Target, a pseudouridine synthase from Bacillota (possibly one domain of it): MSRERLDKILALHVTDSRKDAGAMIRRGEIAVNGKVVKKADFKVDTLLDEVTINGEPLSIKEFVYLMMNKPSGVLSAARDARAQTVVDLLPPVLKRRGLFPAGRLDRDTEGLLIITDDGAYAHRMLMPKSNVYKHYEAVLARPVTADDVAAFENGVVLKDRVCLPAKLEVLEEGEHPLVRVRIHEGKFHQVKRMFLARNNEVLKLKRVKIGALVLDNTLKPGEAREMSVEEANSVFL

Starting design, a 79-residue minibinder: MKFSEEAREEIAELLRELIRAAGEDDNEFFITANELFNVLDEEGDDYLEDAVEYAVDYNYPGDSDELKEALEKILERLE

Predicted complex (target, then binder):
């Protein structure tokens, strides 16, 4: 059972200052289980209690793991002085201090993005030795040939390196086919560069799966939801 | 390197922040790293971005002194 001081929780997730957290509490801005609390040393159970700031819910769990269906045109960042970020898109109920994207998607890439405040989790997911597979769906400018499929399996040759073996599968045939690409490395712009090396062009790119974690189809672009720890850890499977 | 003076200063400050956060504050480290990577991507310097990515991927969170040293070498090349 994890019981923590209310002022410590607010300093961690809201204010970055125990003094400022105490002031919020004394002003009556904080309720625990629907009752206003004005004592800074009030103990809350981070697993069971519900905390609100002026009626708006605050998650007090030690860590949170959010799944977002990232839209195109938004930066994978916690904050940016000029551009809208993925954290800016979160509804108030999911926001708290310290959230950042675990793993990046390019500005114009869509799909499965994890947002968390667990730095150790993020590091583990990003380490090369973790061998976390990423699955993308792409709409291409031109049809795929058998030679393209073989080139992906053998490792696409780029100007600066040879890629690790990958899998390329055609999902829908056509002038602008839909394909699935599975890679377990994630170098900068890699999927787009692989197709350019094959004299093709990615028109749309969406990450749909990380390890065993699949993007929730009920999420519209820009929407997010909380994941269980079990869901979050499925990236390692 | 083909940065404007303003971009170069922004990148240098983010690198200094990364160095300071390394081994001290995991969340601030990753927040700052994502900001730096987005700036490097926008400026189009693949070489510098690869160097920072390598330093982070192969040293974090293991030995923070090695991570700081790797990042300091990158900062010196910028300045």
């Amino acid at each position: 059972m994890s019981r923590e001081r209310l002022d410590k929780i607010l300093a961690l997730h809201v204010t970055d200052s125990r003094k400022d957290a105490g002031a919020m509490i004394r002003r009556g801005e904080i309720a625990v289980n629907g009752k206003v609390v004005k004592k800074a040393d009030f103990k809350v159970d981070t697993l069971l209690d519900e905390v609100t700031i002026n009626g708006e819910p605050l998650s007090i769990k030690e860590f949170v793991y959010l799944m977002m269906n990232k839209p195109s045109g938004v930066l994978s960042a916690a904050r940016d002085a000029r551009a809208q970020t993925v954290v800016d898109l979160l509804p108030p109920v999911l926001k708290r201090r310290g959230l950042f994207p675990a793993g990046r998607l390019d500005r114009d890439t869509e799909g499965l993005l994890i947002i968390t405040d667990d730095g150790a989790y993020a590091h583990r997911m990003l380490m090369p030795k973790s061998n976390v597979y990423k699955h993308y769906e792409a709409v291409l400018a031109r049809p795929v040939t058998a030679d393209d499929v073989a080139a992906f399996e053998n490792g696409v040759v780029l100007k600066d390196r040879v890629c690790l073996p990958a899998k390329l599968e055609v999902l829908e045939e056509g002038e602008h086919p839909l394909v699935r690409v599975r890679i377990h490395e994630g170098k900068f712009h890699q999927v787009k560069r692989m197709f350019l090396a094959r004299n093709n062009e990615v028109l749309k790119l969406k990450r749909v799966k990380i390890g065993a974690l699949v993007l929730d189809n009920t999420l519209k672009p820009g929407e997010a939801r909380e994941m269980s720890v079990e869901e979050a850890n499925s990236v390692f499977l | 390197m083909k940065f404007s003076e303003e971009a170069r200063e922004e990148i240098a400050e983010l690198l200094r922040e990364l160095i300071r956060a390394a081994g001290e504050d995991d969340n601030e480290f990753f927040i700052t790293a994502n900001e730096l990577f987005n700036v490097l991507d926008e400026e189009g310097d693949d070489y510098l971005e690869d160097a920072v990515e390598y330093a982070v991927d192969y040293n974090y969170p293991g030995d923070s002194d090695e991570l700081k040293e790797a990042l300091e070498k990158i900062l010196e090349r910028l300045e």

The binder's second helix lies along target loops carrying Ser76, Arg79, Phe100 and Arg104, and reaches a target helix at Gly119 and His123. Its third helix meets the target's Phe188 and Pro128. All structures and binding effects here are computed, not measured.

Each round swaps binder residues in the baseline, the best design so far. The partners they touch belong to the target.

## Round 1: Asn38 and Tyr60

Q: Asn38, in helix 2, hydrogen-bonds to the target's Ser76 backbone, while Tyr60, in a loop, packs and hydrogen-bonds with His123. What does enlarging both, N38Q/Y60W, do?

A: The variant is predicted to bind worse, and it finds no reliable placement. Either larger side chain may fit poorly. The baseline stays.

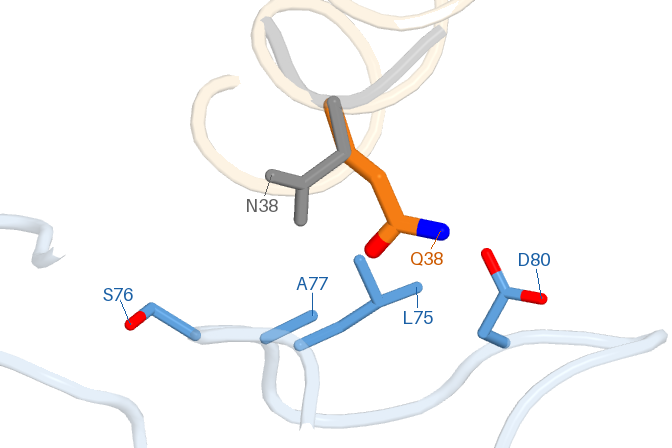
N38Q on the earlier design's pose, near Leu75, Ser76, Ala77 and Asp80, with the old side chain gray, the new one orange and target residues blue. In every panel, a dashed line is a polar contact in that particular model; some don't hold up in repeat predictions, and the text doesn't count them.

## Round 2: Leu18

Q: Leu18, in helix 1, has no lasting contact with the target. Does L18T matter?

A: It is predicted to be neutral and is not kept. Thr18 also stays clear of the target, which probably explains the indifference, although some contacts shift elsewhere.

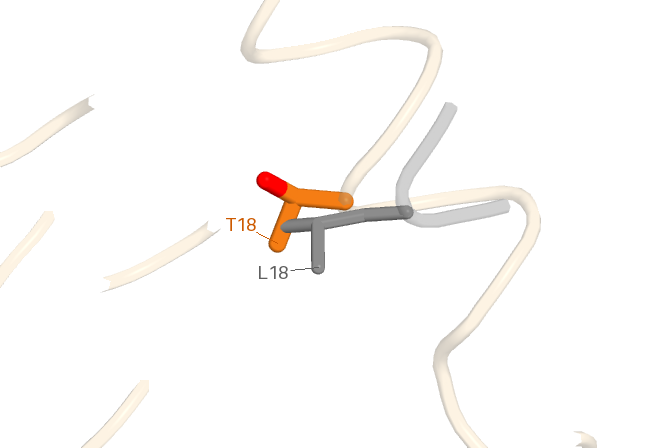
L18T, with no target residue close enough to draw.

## Round 3: Asp26 and Phe37

Q: In helix 2, Asp26 rests on the target's Gly119 and Phe37 on Arg104. How does D26I/F37L fare?

A: It is predicted to bind better and becomes the baseline. Both positions keep their partners, and the binder's Glu53 gains a salt bridge to Arg104. Isoleucine may suit the bare surface at a glycine better than a charge does, and leucine may leave more room around Arg104, but their effects cannot be separated.

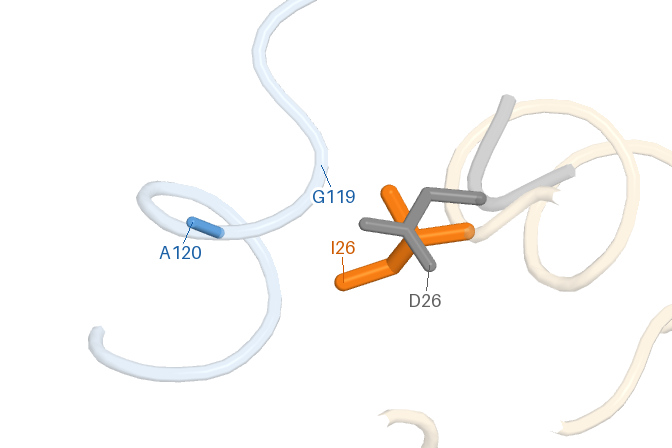
D26I beside the target's Gly119 and Ala120.

## Round 4: Asn38 and Tyr58

Q: Asn38 now touches the target's Leu75 as well as Ser76, and Tyr58, in helix 3, leans on Pro128. What follows from N38H/Y58E?

A: The design is far less likely to bind, by the model, and is dropped. No dependable pose emerges. Histidine may crowd the Ser76 loop, or glutamate may poorly replace a ring against proline.

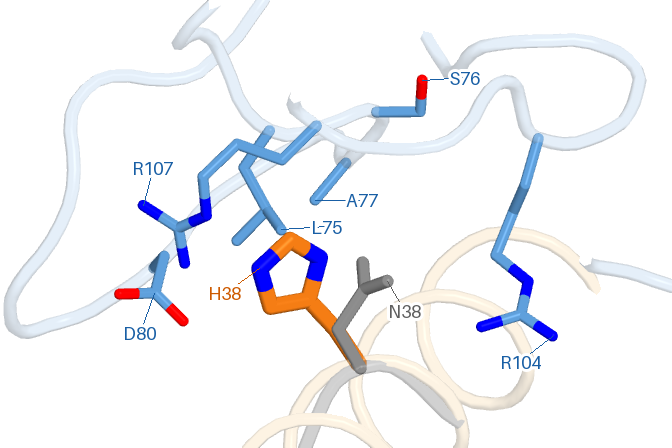
N38H on the earlier design's pose, near the target's Leu75, Ser76, Arg104 and Arg107.

## Round 5: Ile26 and Leu37

Q: Ile26 sits against the target's Gly119, and Leu37 against Arg104. What happens with I26Y/L37E?

A: The pair is predicted to be severely damaging, so the baseline stands. The model cannot place the binder with confidence. Tyrosine may be too large at Gly119, or position 37 may need nonpolar packing despite the nearby positive charge.

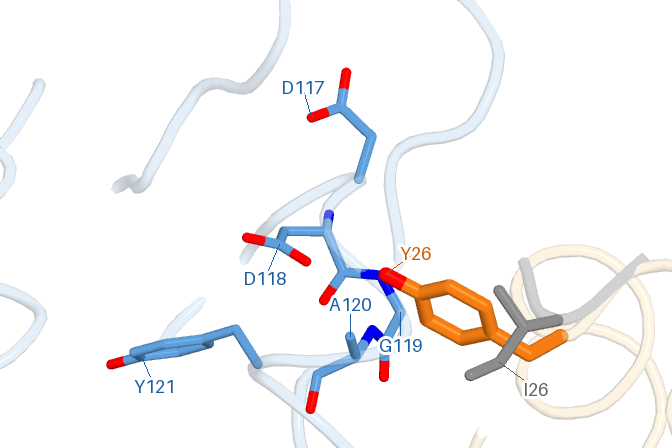
I26Y on the earlier design's pose, beside the target's Asp117 to Tyr121.

## Round 6: Asp46 and Glu53

Q: In helix 3, Asp46 grazes the target's Arg193. Glu53 pairs with Arg104, packs against Lys187 and hydrogen-bonds to the Phe188 backbone. How does D46Y/E53R compare?

A: It is predicted to bind worse and is set aside. Both new residues pack on Phe188, but Arg53 brings positive charge close to Arg104. That repulsion is a plausible cause, though Tyr46 may contribute.

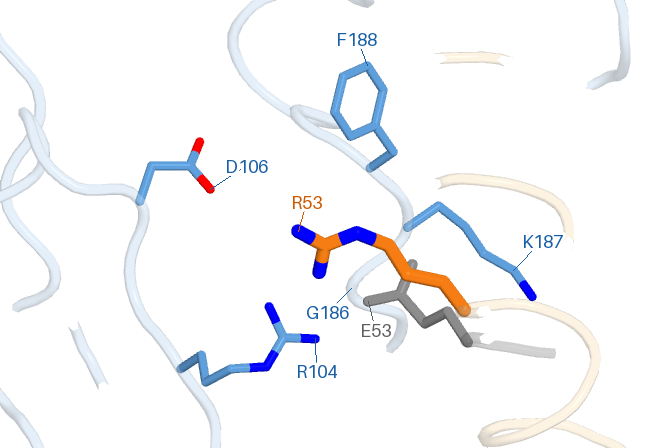
E53R near the target's Arg104, Lys187 and Phe188.

## Round 7: Glu42

Q: Glu42, in helix 2, forms a salt bridge with the target's Arg82. What does E42Y change?

A: The swap is predicted to be tolerated, with no gain, and is not adopted. Tyr42 only brushes Arg82, and the binder's Asn38 loses touch with Leu75. The salt bridge seems dispensable in this baseline.

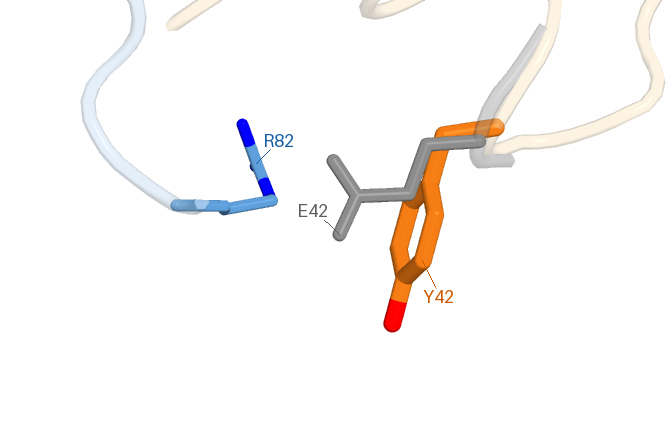
E42Y beside the target's Arg82.

## Round 8: Glu10 and Glu53

Q: Glu10, in helix 1, pairs with the target's Arg82, and Glu53 with Arg104. Where does E10S/E53D leave the design?

A: It is about as likely to bind, by the model, so the baseline holds. Ser10 loses contact, the shorter Asp53 hardly reaches its neighbours, and the binder's Glu42 also parts from Arg82. These bridges may add little, as is common when charges are exposed to water.

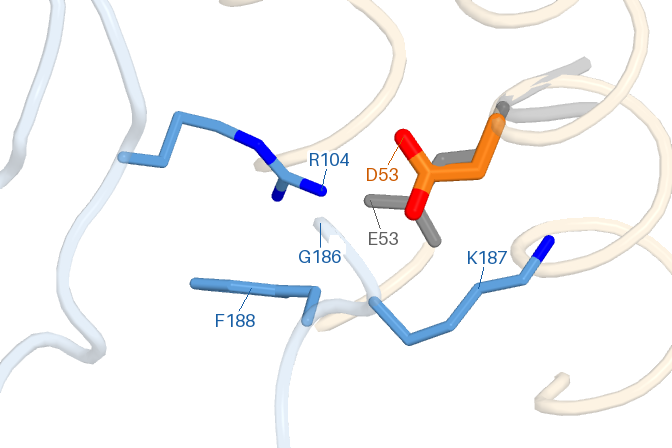
E53D near the target's Arg104, Gly186, Lys187 and Phe188.

## Round 9: Asn38 and Asn59

Q: Asn38 meets the target's Leu75 and Ser76, while Asn59, in helix 3, just reaches His123. What comes of N38E/N59V?

A: The variant is predicted to bind much worse and is discarded. Its placement is uncertain. A longer, charged residue may fit badly at 38, though valine could also disturb the end of helix 3.

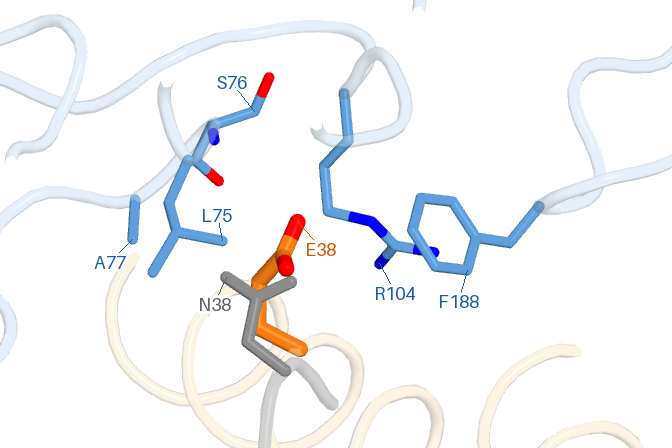
N38E near the target's Leu75, Ser76, Arg104 and Phe188.

## Round 10: Glu28 and Glu42

Q: In helix 2, Glu28 forms a salt bridge with the target's Arg79, and Glu42 with Arg82. What is the effect of E28K/E42P?

A: It is predicted to be deleterious and is not kept. Neither new residue holds a contact. Lysine may be repelled by this arginine-rich loop, and proline, which lacks a backbone NH, may distort the helix.

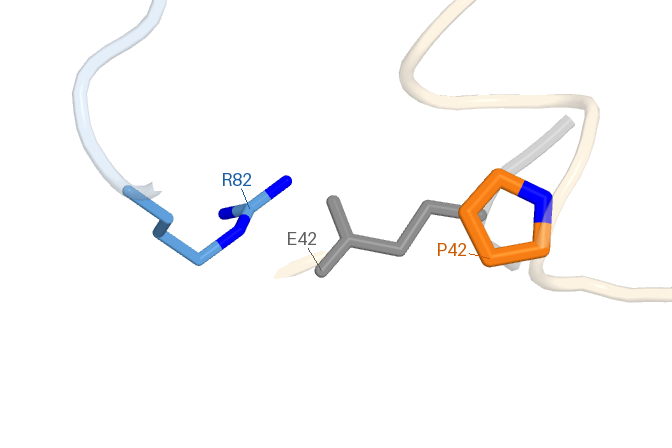
E42P beside the target's Arg82.

## Round 11: Asn38 and Asp50

Q: Asn38 touches the target's Leu75 and hydrogen-bonds to Ser76. Asp50, in helix 3, pairs with Arg193 but lies near the like-charged Asp160. How does N38A/D50E do?

A: It is predicted to be advantageous and becomes the baseline. Ala38 keeps Leu75 without the hydrogen bond, while Glu50 keeps both charged neighbours and adds packing on Phe188. The binder's Ile26 gains His123 and its Phe30 gains Ala122 and Leu126, though some other contacts lapse. A smaller residue at 38 may let the helix settle, but the longer reach at 50 could equally be responsible.

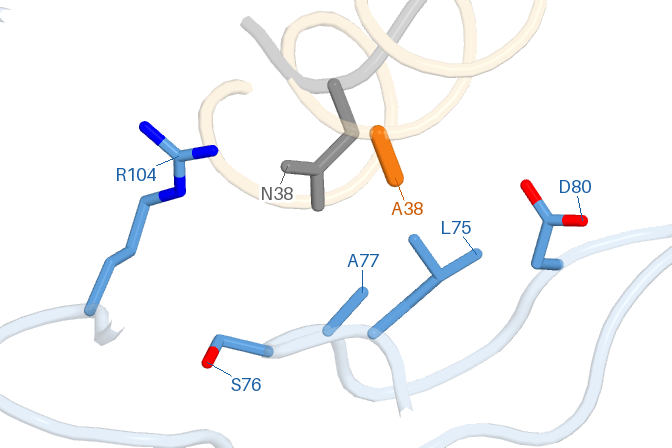
N38A near the target's Leu75, Ser76, Ala77 and Arg104.

## Round 12: Ile26

Q: Ile26 now packs against the target's Gly119 and His123. What about I26M, another nonpolar residue?

A: The design is predicted to bind far worse, and isoleucine stays. Met26 touches the same partners, so the contacts do not explain the drop. Perhaps a compact, branched shape fits better than a long, flexible one.

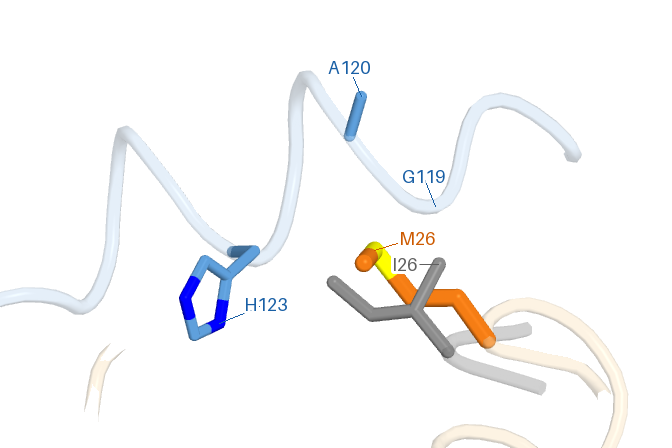
I26M beside the target's Gly119, Ala120 and His123.

## Round 13: Glu42

Q: Glu42 now touches the target's Leu75 and pairs with Arg82, close to the like-charged Asp80. How does E42F fare?

A: This variant is less likely to bind, by the model, and is left behind. Phe42 packs only on Arg82, and the binder's Glu43 loses its own bridge to that arginine. Since tyrosine is tolerated in round 7, the cost may reflect the missing hydroxyl or this baseline's additional Leu75 contact.

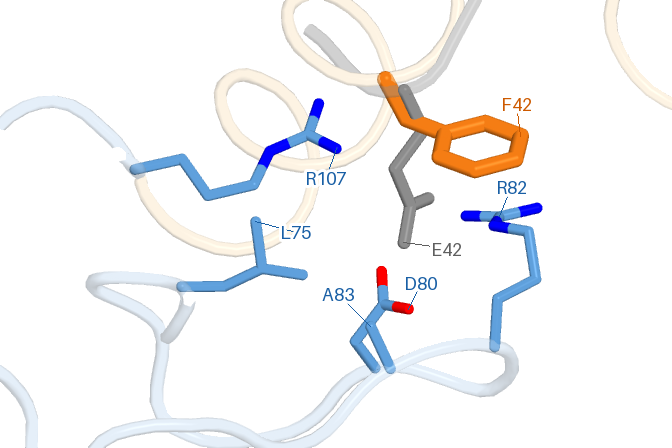
E42F near the target's Leu75, Asp80 and Arg82.

## Round 14: Asp41

Q: Asp41, in helix 2, forms a salt bridge with the target's Arg107. What does one more carbon, D41E, do?

A: It is predicted to be beneficial and becomes the baseline. Glu41 pairs with Arg104, packs on Arg107 and hydrogen-bonds to its backbone. The added reach apparently outweighs the nearby negative charge of the target's Asp106 and two contacts lost elsewhere.

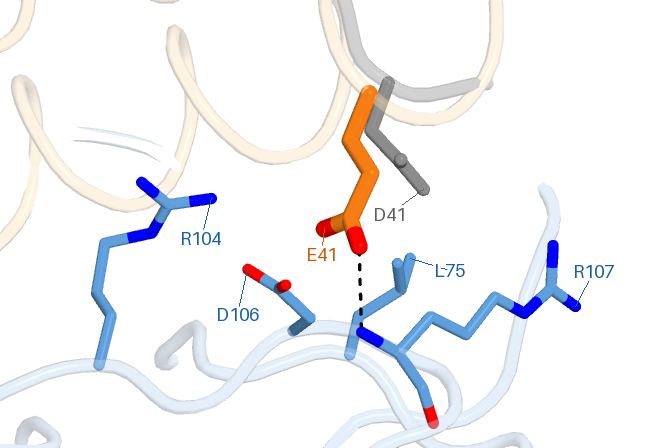
D41E near the target's Leu75, Arg104, Asp106 and Arg107.

## Round 15: Glu24

Q: Glu24, in the loop before helix 2, keeps no regular target contact. Does reversing its charge, E24R, register?

A: Predicted binding is essentially unchanged, and the baseline remains. Arg24 finds no partner either, so the charge is probably too distant to matter.

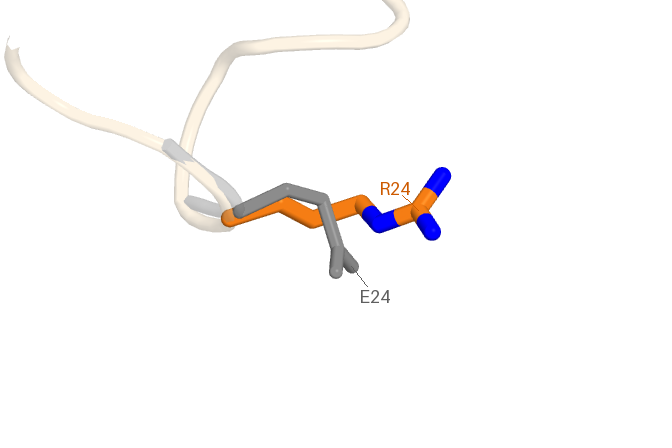
E24R, with no target residue within drawing range.

## Round 16: Val39

Q: Val39, in helix 2, skims the target's Asp80 and Arg82. What does trimming it, V39A, bring?

A: The swap is predicted to be neutral and is not carried forward. Ala39 skims the same residues, and the binder's Glu43 regains its bridge to Arg82. Valine's extra bulk seems to contribute little.

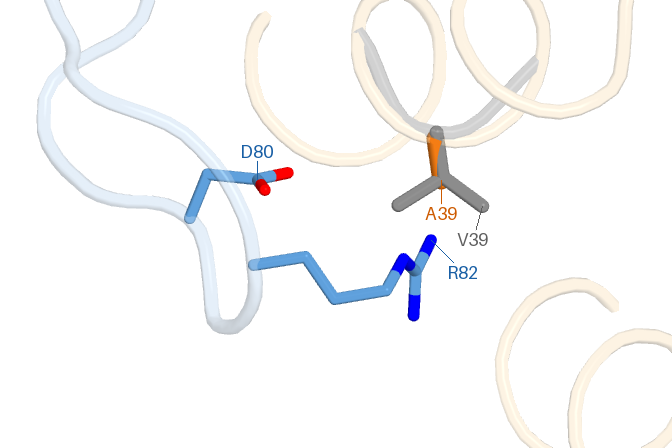
V39A near the target's Asp80 and Arg82.

## Round 17: Ala38 and Pro61

Q: Ala38 rests on the target's Leu75, and Pro61, in a loop, on His123. How does A38F/P61A turn out?

A: It is predicted to be strongly deleterious and is dropped. No trustworthy pose is found. Crowding at 38 would fit the earlier rounds, although losing proline's rigidity may also hurt.

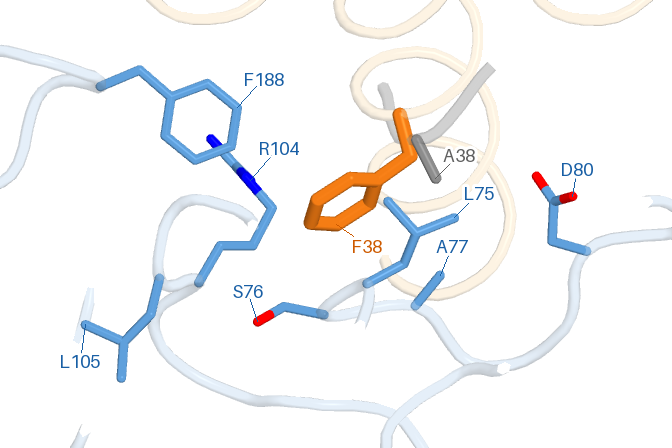
A38F on the earlier design's pose, near the target's Leu75, Ser76, Arg104 and Phe188.

## What the predictions favor

The best design comes from round 14 and carries D26I/F37L/N38A/D41E/D50E. It is predicted to bind far better than the start, with a confidently modelled interface.

Its sequence: MKFSEEAREEIAELLRELIRAAGEDINEFFITANELLAVLEEEGDDYLEEAVEYAVDYNYPGDSDELKEALEKILERLE

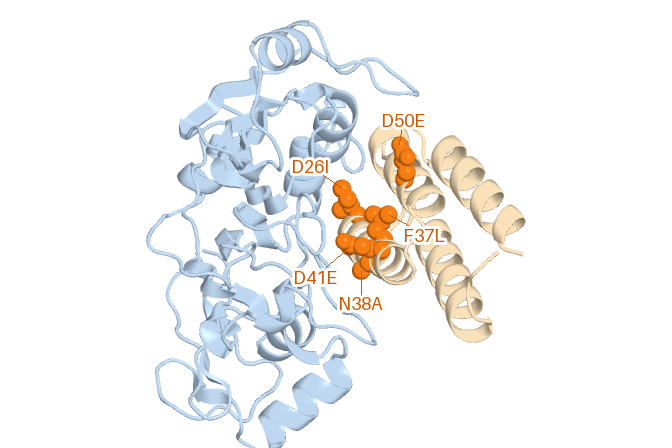
The whole final complex, with the target pale blue, the binder pale orange and side chains that differ from the start as orange spheres.

The predictions favor nonpolar packing along helix 2. The binder's Ile26 covers Gly119 and His123, Leu37 lies on Arg104, and the small Ala38 meets Leu75. Its Phe30 and Ile31 pack around Phe100, while Asn27 and Asn34 hydrogen-bond to the target's backbone, though these four are never varied.

They also favor acidic side chains facing the target's arginines. The clearest case is glutamate at binder position 41, reaching Arg104 and Arg107. The binder's Glu49 and Glu53 also pair with Arg104, and Glu50 with Arg193, all three packing on Phe188. Binder positions 10, 18, 24 and 39 look permissive.

By the model, avoid methionine at binder position 26 and phenylalanine at 42. Tyrosine at 26, glutamate at 37, proline at 42, positive charge at 28 or 53, and anything larger than asparagine at 38 also look risky, though each is seen only alongside a second swap.